# Side-chain substitutions in a nanobody designed against an MmyB-like regulator

The target was an MmyB-like transcription regulator ligand binding domain-containing protein, possibly a single domain of it.

Target sequence: MRPRPFPDDLVQAQQEWSHTYHRLAHRPDRTELRRRLNQLSTAVLFHPYWQEHGRTPAAWWELRSLGRGERSWR

Starting nanobody (numbered sequentially, like the target): DVQLQASGGGSVQAGGSLRLSCVASQNISRFFELGWYRQVPGSQRERVALIVDDIAAYAGSVEGRFTISRDNAKNSIYLQMNNLKPEDSAVYYCRALGTRGYWGQGTQVTVSS

Structure prediction before any mutation:
């Protein structure tokens, strides 16, 4: 079964979110990382894709899995 | 059927704070998406803050000033609003989305300059 094709900007936002989250976990004192994570959360959660296609748990976890693939367990 | 009851609105001076509460009649842990919206007369209802899974997001106009949270034990959703501005004046509605969407009745927030 193929992954649902997400818009490129949504995938990029999710991937950057995952990267930023990992960095913040190692450096929780960096306020710029926290601010950036908040901006990326908004870009992901408020993306127009969800209004057009709905936000189901399956689609949500599919998008989140693309972010984990980029981050690999380091 | 789920009922949502919003409260905590009122009048406050600019720079002040308010905390909105929304109590659900059923267990809110079953809802994938929880949120707060607001509406001024003559405008569309706009998203203010969402929680999806455990990730919160905010409209740009409130980011850094508002905080959404939930307490599953109390079946409640909260919106802490700090550094309020006159443009934050609106009726605030909570929402819970599962297979269906449910809306609260709304609570009025009025911020005086």
């Amino acid at each position: 079964m193929r992954p649902r094709p997400f818009p490129d900007d949504l995938v990029q936002a999710q991937q950057e979110w995952s990267h930023t989250y990992h960095r913040l976990a190692h450096r929780p004192d960096r306020t710029e990382l926290r601010r950036r994570l908040n901006q990326l959360s908004t870009a992901v959660l408020f993306h127009p894709y969800w209004q057009e296609h709905g936000r189901t748990p399956a689609a949500w976890w599919e998008l989140r899995s693309l972010g984990r693939g980029e981050r690999s367990w380091r | 059927d789920v009922q949502l009851q919003a409260s905590g609105g009122g009048s406050v001076q600019a720079g002040g704070s308010l905390r909105l509460s929304c109590v659900a009649s059923q267990n809110i842990s079953r809802f994938f998406e929880l949120g707060w919206y607001r509406q001024v007369p003559g405008s569309q209802r706009e998203r203010v803050a969402l929680i999806v899974d455990d990730i919160a997001a905010y409209a740009g106009s409130v980011e850094g000033r508002f905080t959404i949270s939930r307490d599953n034990a109390k079946n409640s959703i909260y919106l802490q609003m700090n550094n309020l501005k006159p443009e934050d004046s609106a009726v605030y509605y909570c929402r819970a989305l599962g297979t269906r969407g449910y809306w609260g009745q709304g609570t009025q927030v009025t911020v005086s300059s």

All structures and binding effects described here were predicted by computation, and none was measured experimentally.

## 1. L50H and D53N

The first variant combined L50H and D53N in CDR2, and predicted affinity decreased sharply. In the starting design, L50 lay against target F46, and D53 against target W60 and W61. The variant could not be placed reliably on the target, though polar histidine may have suited the aromatic F46 less well than leucine. The starting design remained the reference.

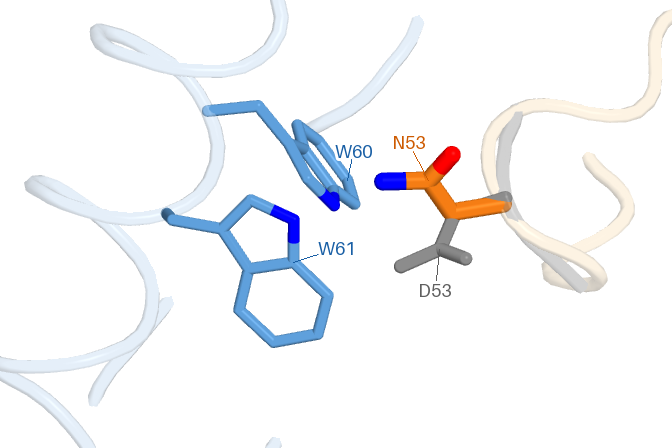
D53N near target W60 and W61, overlaid on the reference pose, with the old side chain gray, the new one orange and target residues blue. Here and below, any dashes link polar atoms that lie close in one sampled model; the discussion ignores those that don't recur across predictions.

## 2. F32L and Y58F

With F32L in CDR1 and Y58F in CDR2, predicted affinity increased. The smaller L32 still reached target R55 and W60 but no longer P57. The backbone hydrogen bond from Y58 to target T42 disappeared, and F58 only grazed T42 and F46. These lost contacts did not explain the gain. This variant became the reference.

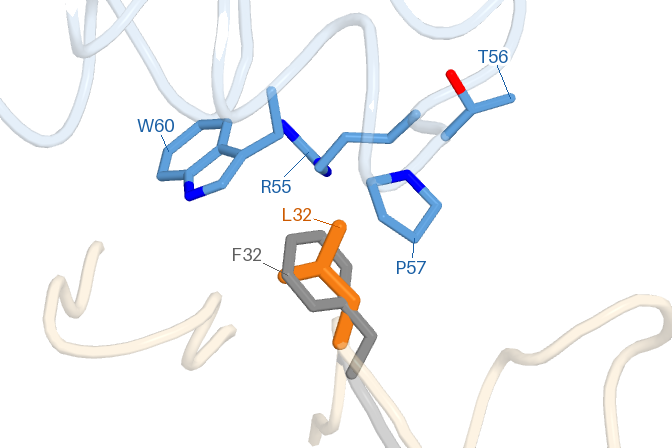
F32L beside target R55, T56, P57 and W60.

## 3. D53E, A57F, F58M and A59R

Introducing D53E, A57F, F58M and A59R caused a large decrease in predicted affinity. No dependable pose emerged. The nanobody's A57 had fitted against target T42, L45 and F46, so a phenyl ring there may have crowded the helix, although the other substitutions could also have been responsible.

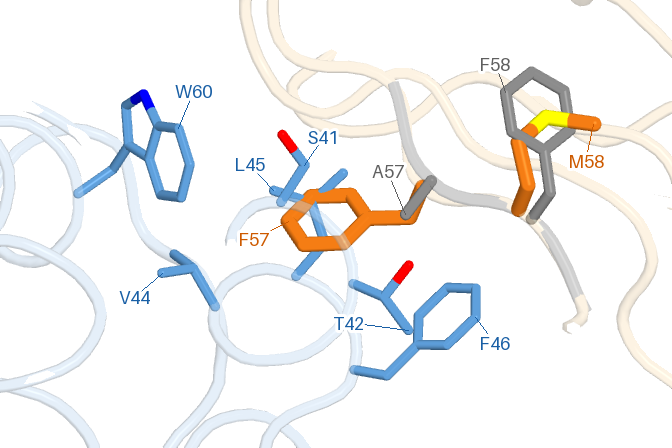
A57F and F58M overlaid on the reference pose, near target T42, L45 and F46.

## 4. I55T and F58S

The pair I55T and F58S increased predicted affinity. I55 had contacted target W17, S41, L45, W60 and R64; the smaller, polar T55 kept L45 and hydrogen-bonded to R64. S58 restored the backbone hydrogen bond to target T42.

The nanobody's framework residue R47 also gained a hydrogen bond to the target F46 backbone and a contact with Q51, while approaching the like-charged R55. The new hydrogen bonds plausibly outweighed the lost packing, and both substitutions entered the reference.

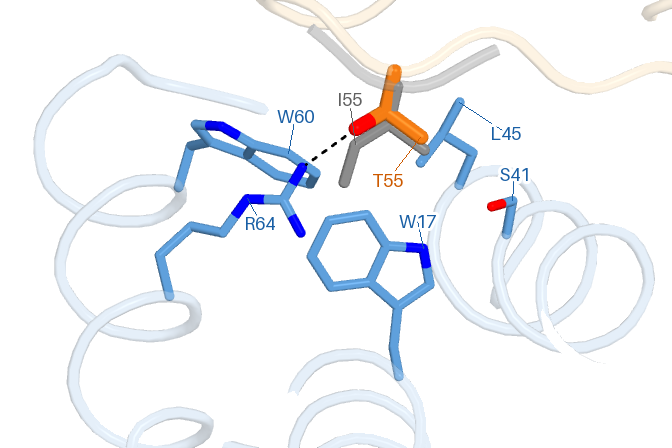
I55T among target W17, S41, L45, W60 and R64.

## 5. D53Y and D54Q

Predicted affinity was essentially unchanged by D53Y and D54Q. Y53 lay against target W60 and W61, as aspartate had, and neither residue at position 54 made a persistent contact. Nearby, the nanobody's L32 exchanged target W60 for T56. The reference was retained.

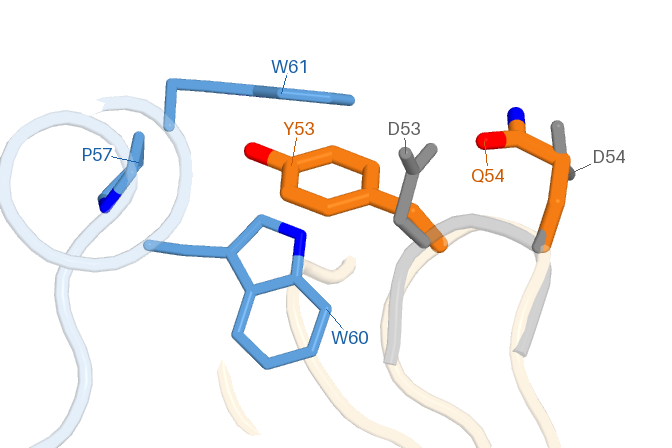
D53Y and D54Q with target P57, W60 and W61.

## 6. L50M and A59M

A steep decrease in predicted affinity followed L50M and A59M. Both methionines preserved their predecessors' contacts, and M50 additionally reached target R55. However, the nanobody's R47 lost its hydrogen bond to target F46 and its contact with Q51, and S58 lost its bond to target T42. The longer side chains may have displaced these neighbors.

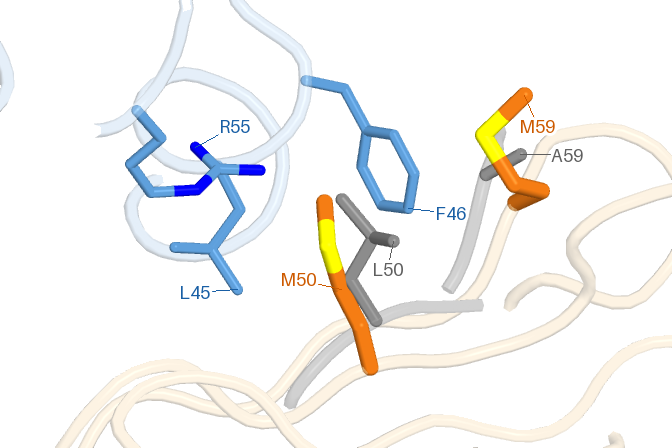
L50M and A59M beside target L45, F46 and R55.

## 7. L32F, D53Y, T55M and A56H

Together, L32F, D53Y, T55M and A56H increased predicted affinity. M55 gave up threonine's hydrogen bond to target R64 but contacted W17, S41, V44, L45 and W60, a largely hydrophobic patch suited to a flexible, nonpolar side chain. Y53 added target P57 to W60 and W61, while F32 traded target W60 for T56. H56, like alanine, scarcely met the target, and the nanobody's A57 lost target L45 and F46.

Broader packing probably drove the gain, though no single substitution could be credited. All four were carried into the new reference.

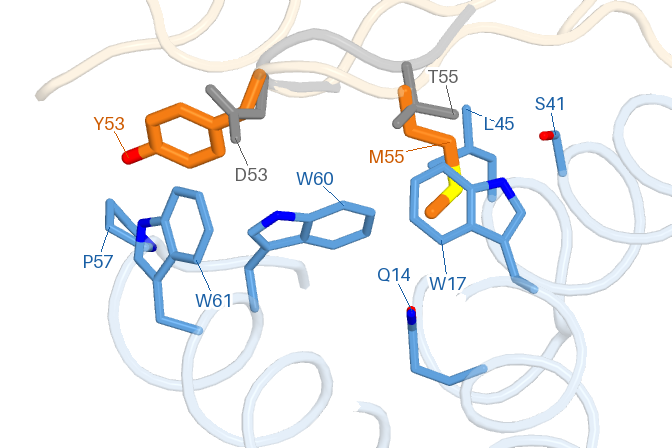
T55M and D53Y with target W17, S41, L45, P57, W60 and W61.

## 8. L50T and S58R

The variant bearing L50T and S58R showed a marked decrease in predicted affinity. T50 still touched target L45 and F46, but offered this hydrophobic pair less nonpolar surface than leucine. R58 lost serine's backbone hydrogen bond to target T42 and only brushed the helix. Either change could have contributed.

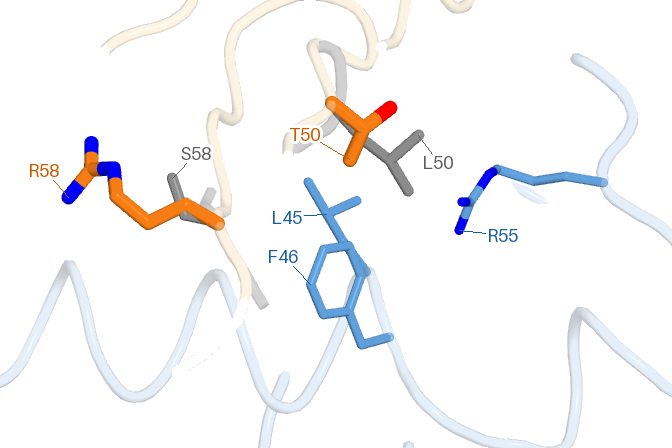
L50T and S58R near target L45, F46 and R55.

## 9. F32W, L50F, A57M and A59S

Predicted affinity decreased greatly with F32W, L50F, A57M and A59S. The pose was too uncertain for new contacts to be assigned. All four substitutions enlarged side chains that already touched the target, including F32 against target R55, T56 and P57, so crowding was one possible cause.

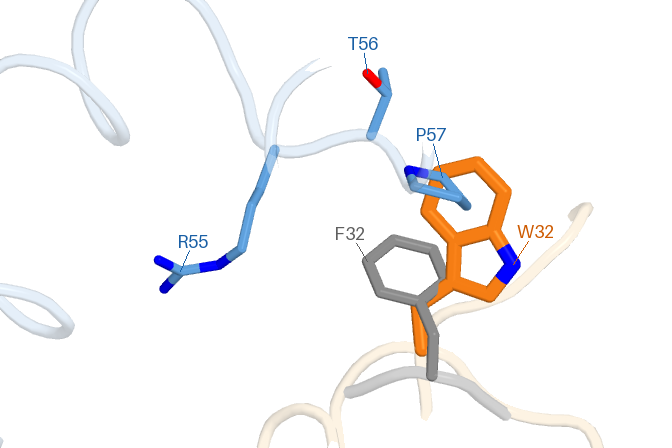
F32W overlaid on the reference pose, beside target R55, T56 and P57.

## 10. F32S and S58Y

Combining F32S with S58Y decreased predicted affinity. F32 had covered target R55, T56 and P57, whereas the small, polar S32 made no lasting contact. Y58 preserved the backbone hydrogen bond to target T42. Loss of packing at position 32 was the likelier cause, although the nanobody's L50 also lost target L45.

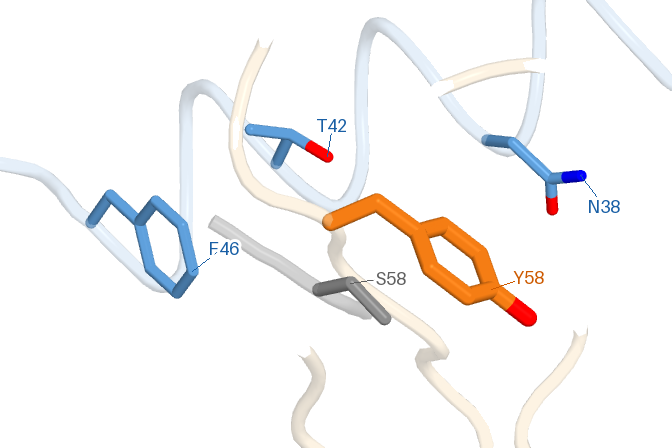
S58Y near target N38, T42 and F46.

## 11. F32L, L50P, Y53R and D54M

The substitutions F32L, L50P, Y53R and D54M decreased predicted affinity severely. The variant had no trustworthy pose. In the reference, D54 formed a salt bridge with target R64, which methionine could not reproduce. Proline at position 50 may also have distorted the nanobody's backbone, and R53 would have put positive charge near target R64.

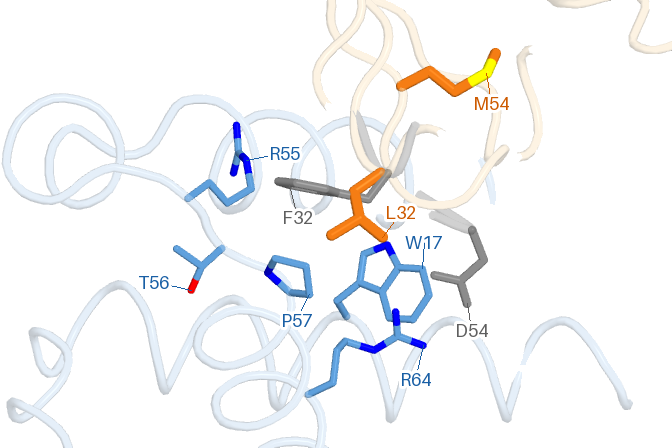
F32L and D54M overlaid on the reference pose, with target W17, R55, T56, P57 and R64.

## 12. S58R and A59L

Predicted affinity decreased when S58R was paired with A59L. This time R58 kept the backbone hydrogen bond to target T42, and L59 contacted target F46 as alanine had, so the contacts offered no clear explanation. The decrease was smaller than in variant 8, which shared S58R, suggesting that L50T was costlier than A59L.

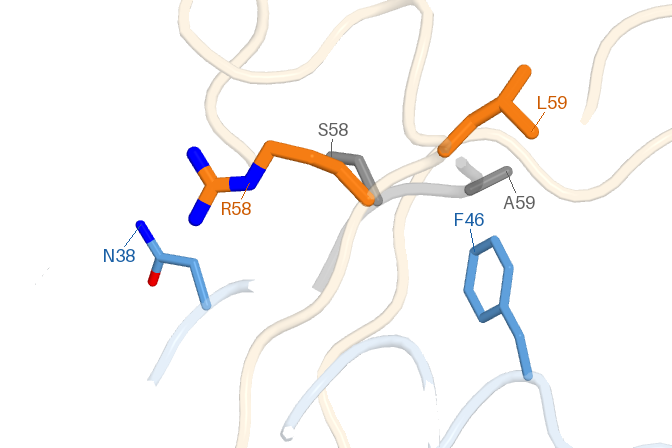
S58R and A59L with target N38 and F46.

## 13. Y53D and A59D

Y53D and A59D produced a large decrease in predicted affinity. D53 gained a hydrogen bond to target W60 and a salt bridge with R64, but lost tyrosine's contacts with P57 and W61. D59 set a carboxylate against target F46, where shedding its surrounding water was probably costly. The nanobody's L50 also lost target L45.

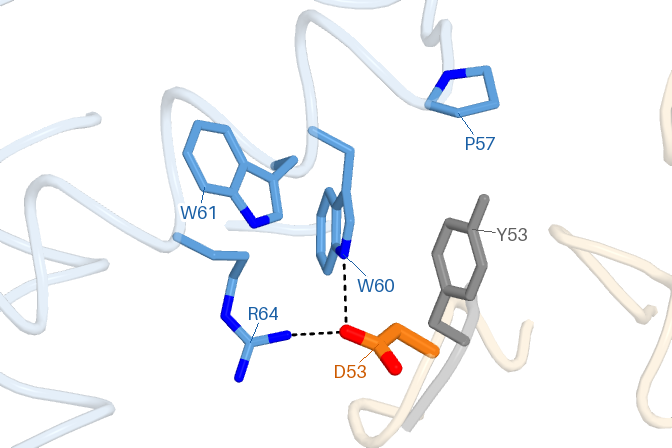
Y53D among target P57, W60, W61 and R64.

## 14. E33P and S58D

With E33P in CDR1 and S58D in CDR2, predicted affinity decreased steeply. P33 touched target R55 but could not replace glutamate's salt bridge to it, and the nanobody's V52 lost that arginine as well. D58 hydrogen-bonded to target N38 instead of T42. Losing the charge pair was a plausible cause, though proline may also have strained the backbone.

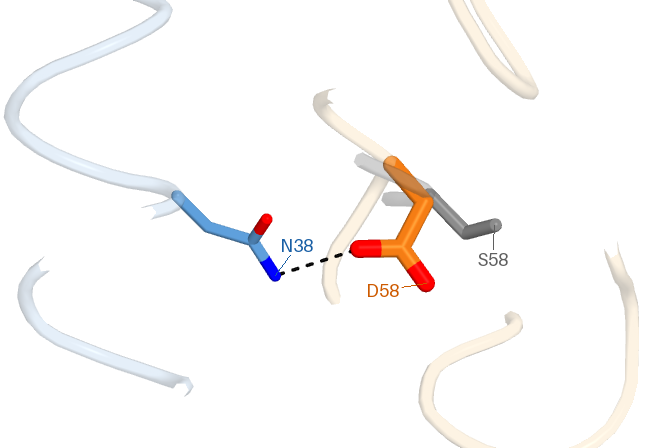
S58D near target N38, with the reference nanobody overlaid on the new pose.

## 15. F32L and M55I

A decrease in predicted affinity accompanied F32L and M55I. L32 retained phenylalanine's three target partners. The branched I55 kept target W17, L45 and W60 and gained R64, but lost S41 and V44, while the salt bridge from the nanobody's D54 to target R64 disappeared. Because F32L had been part of a gain in variant 2, M55I was the stronger suspect, although the backgrounds differed.

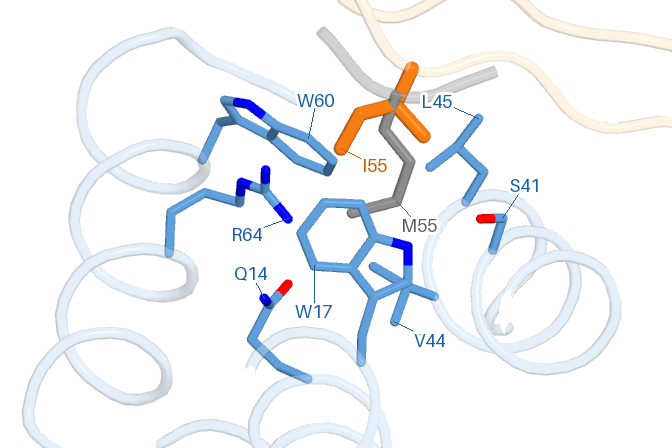
M55I among target W17, S41, V44, L45, W60 and R64.

## 16. F32L, L50A, Y53K and A59V

The set F32L, L50A, Y53K and A59V strongly decreased predicted affinity. L32 added a contact with target W60, and V59 stayed against target F46. However, the shortened A50 no longer reached target L45, and K53 lost target P57 and W61. Reduced hydrophobic packing at both sites probably contributed.

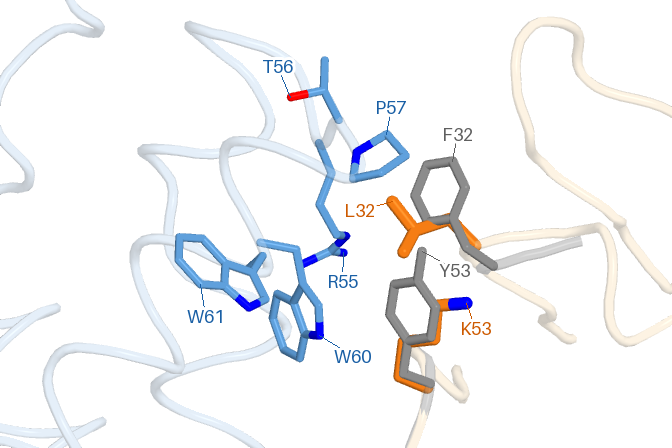
F32L and Y53K with target R55, T56, P57, W60 and W61.

## 17. Y53D and H56A

Reverting two positions through Y53D and H56A decreased predicted affinity. D53 hydrogen-bonded to target W60 but again lost P57 and W61, and the nanobody's L50 again lost target L45. Position 56 remained peripheral with either residue, which pointed to the missing tyrosine. The larger decrease in variant 13, which shared Y53D, suggested an additional penalty from A59D.

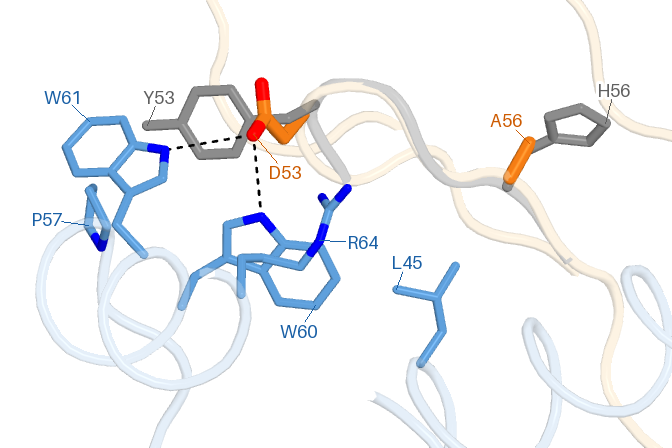
Y53D and H56A with target L45, P57, W60, W61 and R64.

## The final design and what the target favored

Variant 7 was the best design overall, with a confidently modelled interface and much higher predicted affinity than the starting nanobody. Its net substitutions were D53Y, I55M, A56H and Y58S.

Final sequence: DVQLQASGGGSVQAGGSLRLSCVASQNISRFFELGWYRQVPGSQRERVALIVYDMHASAGSVEGRFTISRDNAKNSIYLQMNNLKPEDSAVYYCRALGTRGYWGQGTQVTVSS

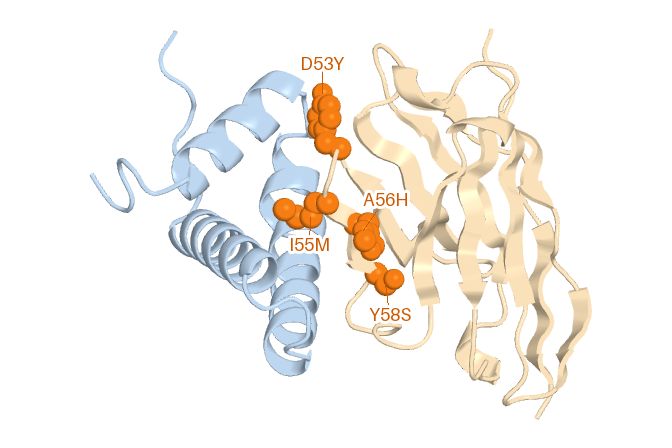
The final complex, with the target pale blue, the nanobody pale orange and side chains that differ from the start as orange spheres.

Substitutions were always tested in groups, so preferences at individual positions remained inferences. The predictions favored a hydrophobic core: nanobody L50 against target L45 and F46, V52 against target L45, R55 and W60, and a flexible M55 reaching the patch formed by target W17, V44, L45 and W60. Beside it, they favored a large nonpolar residue at nanobody position 32 over target R55 to P57, and tyrosine at position 53 against target P57, W60 and W61.

Around this core, the favored design paired nanobody E33 and D54 with target R55 and R64, respectively. Nanobody R47 hydrogen-bonded to the target F46 backbone, S58 made a backbone hydrogen bond to target T42, and small alanines at positions 57 and 59 lay along the same target helix.

The predictions argued against replacing the nanobody's L50, since every variant that did so suffered a large decrease. They also disfavored variants with larger or charged residues at positions 57 and 59, serine at position 32, proline in place of E33, or a charged residue in place of Y53 or S58.